User: The target is a phasin from Neptunomonas, a kind of protein that coats bacterial polyester storage granules. Its sequence, possibly a single domain, is: MREDMIKDMTEKMKPITTMAEVNKSTAEQLISIQTEYMTDMFNAGVAQMKALSEVKEPKAAFELQIKYFKDLEARLNNVAEKDMATLAAAKEQFMDLIEKSVSEMTEVYGLDNVTKFMQTSQEKLEEVTKSFSPEMIGKKPPSTAKTASQKSAH
The starting minibinder is: SEEDEALIREAEELVGFALSIAASIVAADRRGEGPFSEEETGIPVSAILPSAVTITTAVSRRVAKRRRAQ

Here is the predicted structure of the unmutated complex.
């Protein structure tokens, strides 16, 4: 595969700027989801403390606490679903962008040359991923993958 | 159950994807390359980690709860 062809194909894979925008948009959405969750949890906690201060009977206070923790669990599930939906949409956008770029390159350079380019690119990406993120899936799990030291479920 | 395993697998894939995004941002920031540095974007890598923890926590609790109901 000639170098001028590789350079041109690399430029046609320049939805890297678009992928960068997808990554930025995804991170912004995740931040917004988590910030709203933290704000809602703070407000719920303040409201709970106020409700408890107005209750005299221990049985009523206990029931308020049970309801509060059930509400916390429901909020946790809702935030997790929003996070997962955001990440799934980002993954779909990446796959759509790659598919579009591959289709355009195939029209110009033919299937054989595009296939070789994609195989070379995937091998390089996999090498970079291994050097930065020894993933928990199908590889030796790093201790940091199990740590989740900020994990509230602990 | 098959539904529980599918949920766990989906969550692991999405968490792995999120960590790959974070790793790409950190790598670009350390090399001074690319438009994704924390300074340039204003988006800290630490913002992605809470979502990964949230997903893992919620999925684990839902699976445990579903197992008790069955």
């Amino acid at each position: 595969m000639r170098e001028d062809m590789i350079k041109d194909m690399t430029e046609k894979m320049k939805p890297i700027t678009t992928m960068a925008e997808v990554n930025k948009s995804t991170a912004e959405q995740l931040i917004s989801i988590q910030t709203e969750y933290m704000t809602d949890m703070f407000n719920a906690g303040v409201a709970q403390m106020k409700a408890l201060s107005e209750v005299k009977e221990p049985k009523a206070a206990f029931e308020l606490q049970i309801k509060y923790f059930k509400d916390l669990e429901a909020r946790l599930n809702n935030v997790a679903e929003k996070d997962m939906a955001t990440l799934a949409a980002a993954k779909e956008q990446f796959m759509d962008l790659i598919e579009k770029s591959v289709s355009e390159m195939t029209e110009v350079y033919g299937l054989d040359n595009v296939t070789k380019f994609m195989q070379t690119s995937q091998e390089k990406l996999e090498e970079v991923t291994k050097s930065f993120s020894p993933e928990m899936i199908g590889k030796k799990p790093p201790s940091t993958a199990k740590t989740a030291s900020q994990k509230s479920a602990h | 159950s098959e539904e529980d395993e599918a949920l766990i697998r989906e969550a692991e894939e999405l968490v792995g994807f999120a960590l790959s995004i974070a790793a790409s941002i950190v790598a670009a920031d350390r090399r001074g390359e690319g438009p994704f540095s924390e300074e340039e974007t204003g988006i800290p890598v630490s913002a992605i980690l809470p979502s990964a923890v949230t997903i893992t926590t919620a999925v684990s609790r839902r699976v445990a709860k579903r197992r008790r109901a069955q």
Where is the site?

Model: It lies mainly along the target's helical stretches A20 to M38 and E73 to F94. All structures here are computed, and every verdict on binding comes from them rather than from measurement.

User: Is the P44→A variant predicted to hold the target more tightly than the start?

Model: Seemingly yes, and it becomes the current lead. The start has no reliable placement, whereas this variant docks with A44, in binder helix 2, grazing target A27 and I31. With so little contact, the gain may come from removing a proline that disturbs the helix.

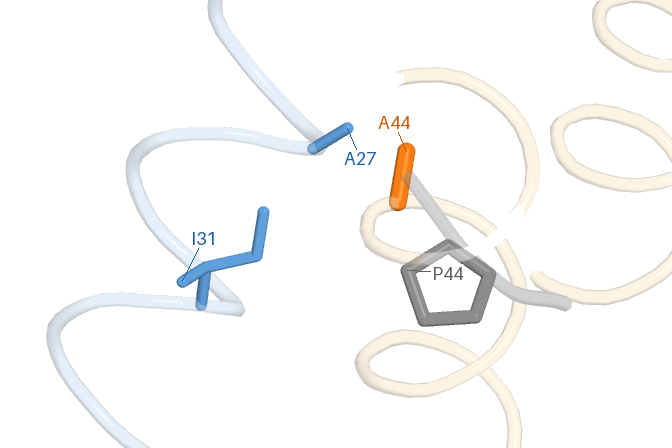
P44→A near target A27 and I31, with the old side chain gray, the new one orange and target residues blue. Dashes in these pictures mark polar contacts in a single prediction; the text counts only contacts that most of the models share.

User: Claim: E13→Q is a better predicted binder than the current lead. Agree?

Model: Disagree; it's about equal. E13, in binder helix 1, forms a salt bridge with target K91, which neutral glutamine only brushes. The charge pair appears dispensable.

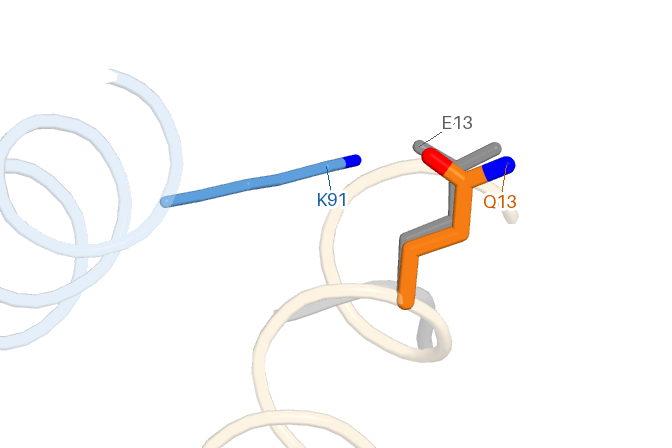
E13→Q beside target K91.

User: How does predicted affinity change with I55→Q?

Model: It falls sharply. I55, in binder helix 2, rests against target D83 and M84, and glutamine leaves no dependable pose. A polar amide probably cannot replace isoleucine's hydrophobic fit against methionine.

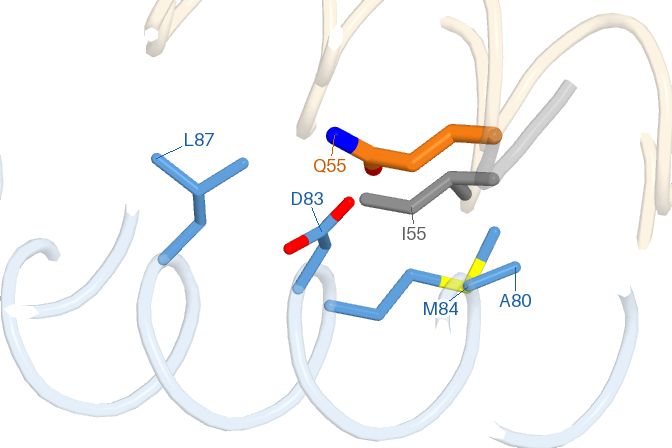
I55→Q with target A80, D83, M84 and L87.

User: Is modelled binding worse or better with A58→R?

Model: Worse. A58, further along binder helix 2, sits against target L76. With arginine the docking becomes uncertain, perhaps because a long, charged side chain cannot fit there.

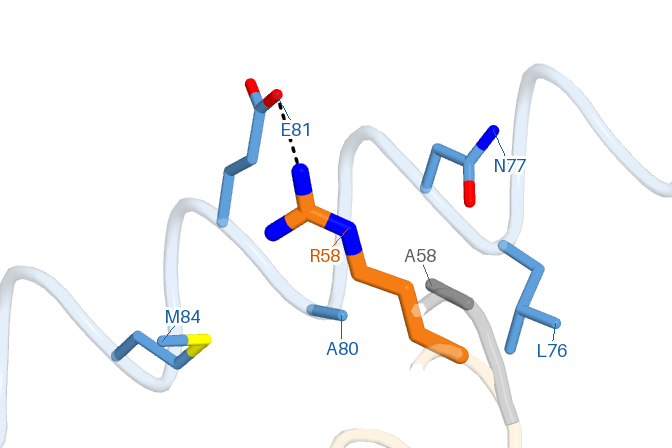
A58→R with target L76, N77, A80, E81 and M84.

User: Is A58→T expected to grip more tightly?

Model: Seemingly not; its grip loosens. Alanine's contact with target L76 again gives way to an unreliable pose. Threonine is uncharged, so the common problem may be extra bulk or polarity.

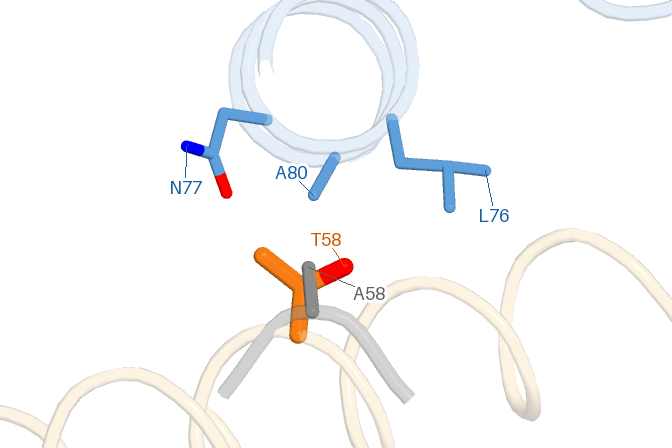
A58→T with target L76, N77 and A80.

User: Claim: I21→H improves predicted binding. Agree?

Model: Disagree; it is predicted to bind far worse. I21, in binder helix 1, nestles against target N23 and T26, while histidine yields no trustworthy placement. Those partners are polar, but their carbon atoms may suit an aliphatic side chain better than a polar ring.

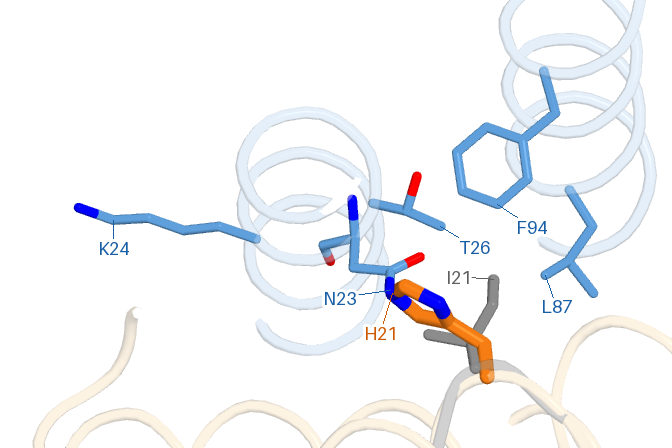
I21→H, laid onto the earlier design's pose, with target N23, K24, T26, L87 and F94.

User: Describe the change in predicted affinity from S51→T.

Model: It rises greatly, making this the current lead. S51, in binder helix 2, touches target L30 and D83 and hydrogen-bonds to Q34 and D83. Threonine keeps the L30 and D83 packing but loses those bonds, while binder S24 gains one to target N23. The added methyl may improve the fit enough to outweigh the loss.

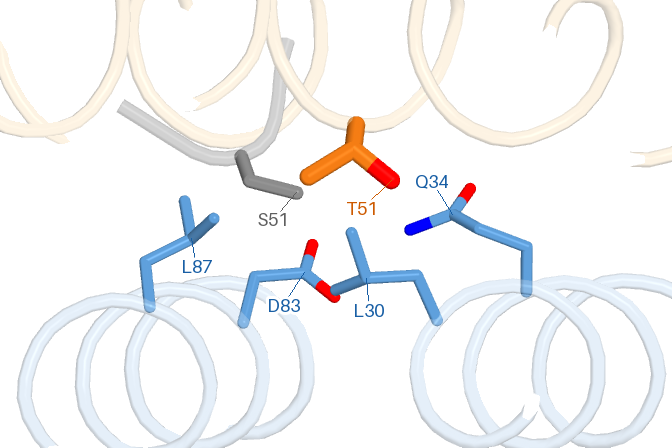
S51→T with target L30, Q34, D83 and L87.

User: Is computed binding worse or better with P50→R?

Model: Better, and this becomes the current lead. P50, in binder helix 2, only skims target Q34. Arginine lies against both Q34 and M38, and binder F36 gains contact with target E28. Longer reach could help, as could removing another helical proline.

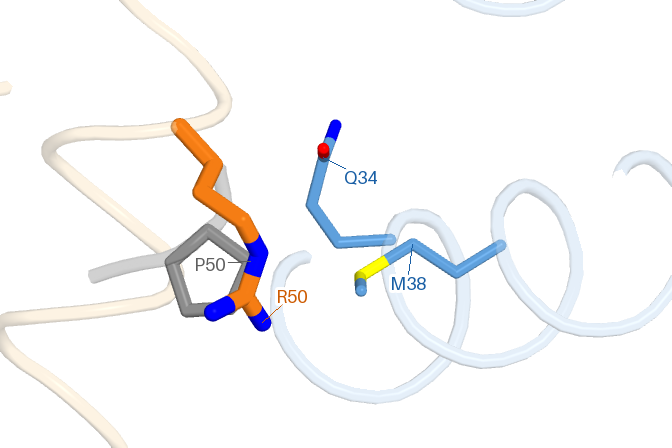
P50→R beside target Q34 and M38.

User: Does T51→F tighten the predicted hold?

Model: Seemingly not; it loosens drastically. Threonine fits against target L30 and D83, but phenylalanine leaves the binder without a convincing pose. A space that accepts serine and prefers threonine probably has no room for a ring.

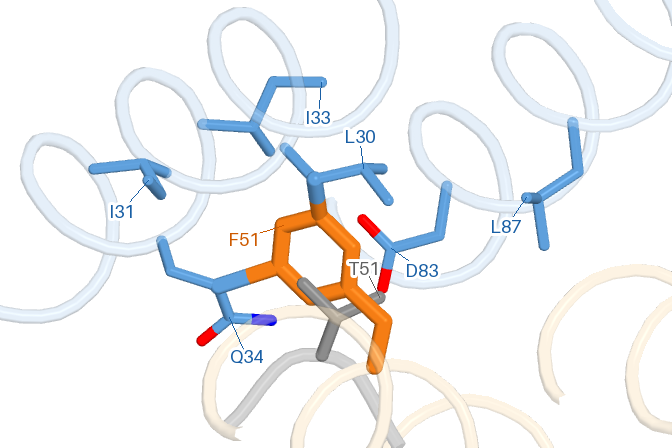
T51→F with target L30, I31, I33, Q34, D83 and L87.

User: Claim: E10→L beats the current lead in predicted binding. Agree?

Model: Disagree; they're about level. Either side chain at this spot in binder helix 1 meets target M84, and the variant adds packing between binder E13 and target K91. Glutamate's carbon stem may already supply what M84 needs.

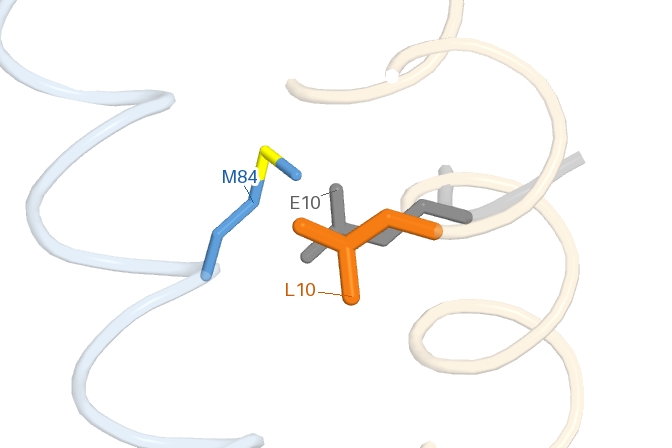
E10→L beside target M84.

User: What happens to predicted affinity with T57→V?

Model: It holds steady. In binder helix 2, threonine and the similarly shaped valine both just graze target L76, so the hydroxyl seems to matter little.

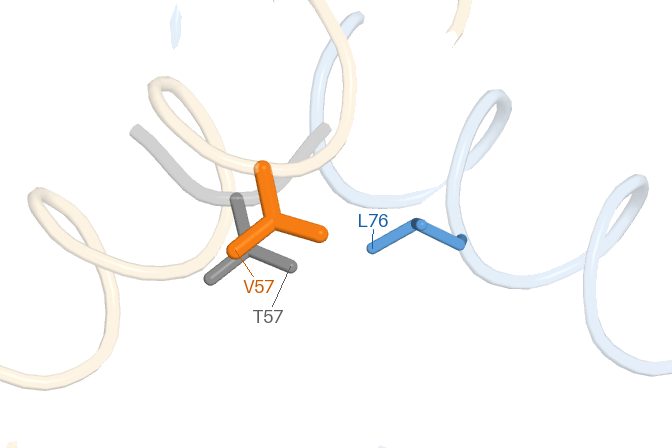
T57→V near target L76.

User: Is expected binding worse or better with E5→Y?

Model: Neither; it is essentially unchanged. Early in binder helix 1, neither glutamate nor tyrosine makes lasting contact with the target, so the ring apparently has nothing to hold.

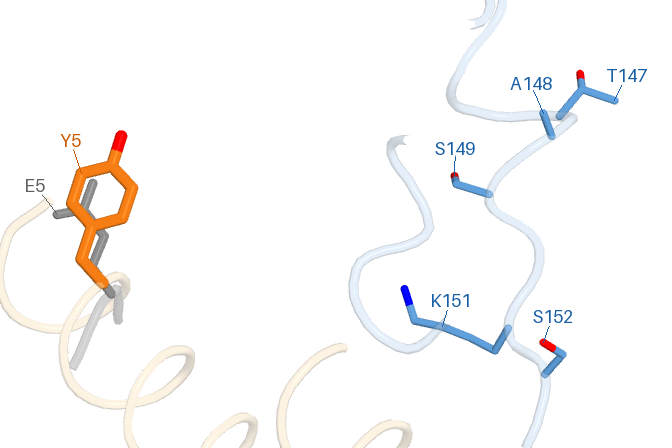
E5→Y with target T147, A148, S149, K151 and S152.

User: Is the R50→L variant predicted to hold on more tightly?

Model: Seemingly not; its grip stays similar. Leucine keeps arginine's contact with target Q34 but not M38. Binder F36 loses target E28, while binder R62 gains a salt bridge to target E81. These shifts may offset each other, and position 50 appears not to need a charge.

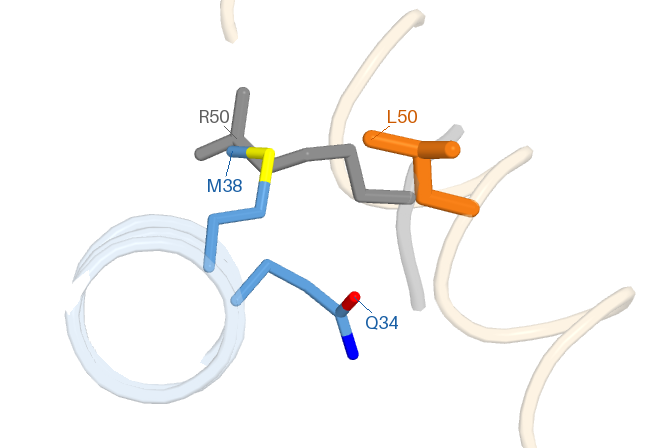
R50→L with target Q34 and M38.

User: Claim: F36→W makes a stronger predicted binder. Agree?

Model: Disagree; it's much the same. F36, in a binder loop, lies over target K24, A27 and E28. Tryptophan retains K24 and A27 but drops E28, so either ring seems to serve.

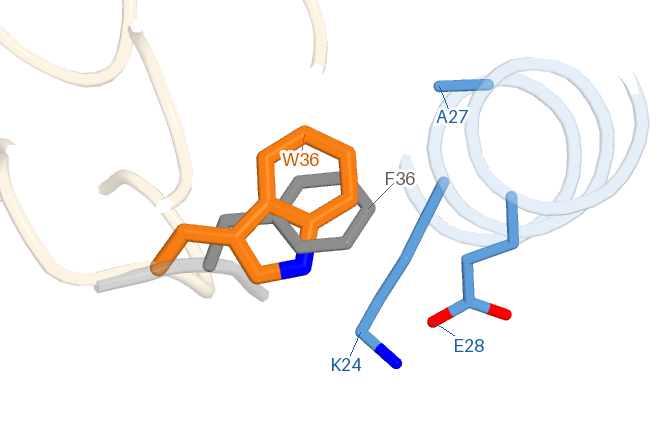
F36→W with target K24, A27 and E28.

User: Describe the effect of G16→V on predicted affinity.

Model: It stays about level. Neither glycine nor valine at this position in binder helix 1 consistently touches the target, which probably explains the indifference.

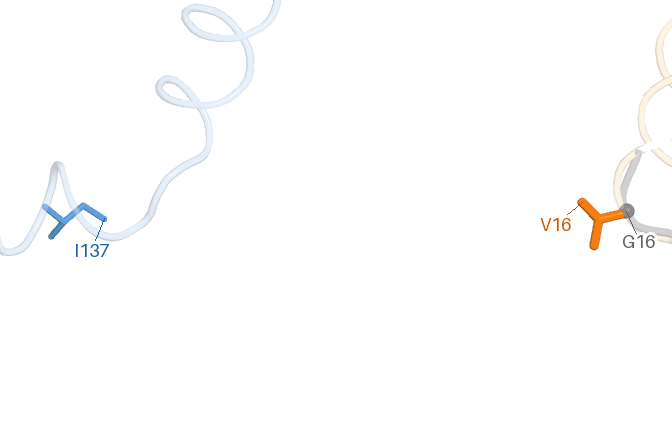
G16→V with target I137.

User: Is modelled binding worse or better with A18→S?

Model: Neither. Alanine and serine both sit against target L87 from binder helix 1. Serine is probably small enough to preserve the fit despite its hydroxyl.

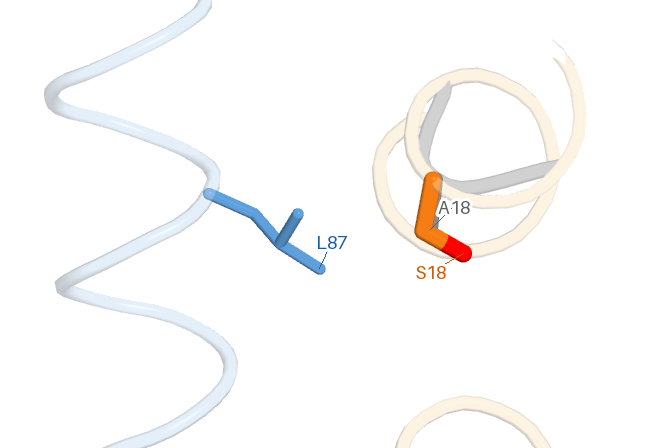
A18→S beside target L87.

User: Which design comes out best overall?

Model: The one carrying P44→A/P50→R/S51→T, which has a confidently modelled interface and is predicted to bind far better than the start. Its sequence is: SEEDEALIREAEELVGFALSIAASIVAADRRGEGPFSEEETGIAVSAILRTAVTITTAVSRRVAKRRRAQ

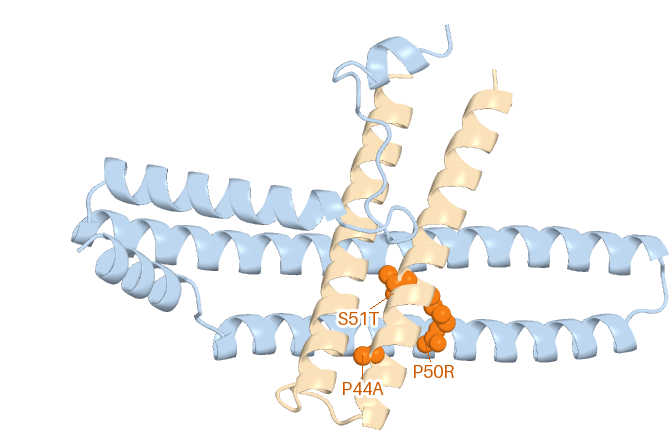
The final complex, with the target pale blue, the binder pale orange and side chains that differ from the start as orange spheres.

User: What does this target want from a binder?

Model: The predictions favor close, largely nonpolar packing from both helices. In binder helix 2, that means threonine at 51 against target L30 and D83, isoleucine at 55 against D83 and M84, and alanine at 58 against L76. Alanine is preferred to proline at 44, and arginine or leucine serves at 50, beside target Q34.

In binder helix 1, they favor isoleucine at 21 against target N23 and T26, and a small residue suffices at 18. Binder L14 and F17 cover the target patch around L87, and I43 and A47 meet target I31, though no variant tests these. Either phenylalanine or tryptophan suits loop position 36.

The predictions disfavor a large ring at 51, arginine or threonine at 58, and polar replacements such as glutamine at 55 or histidine at 21. The salt bridge to target K91 looks optional, and extra hydrophobicity at binder positions 5, 10, 16 or 57 brings no clear predicted gain.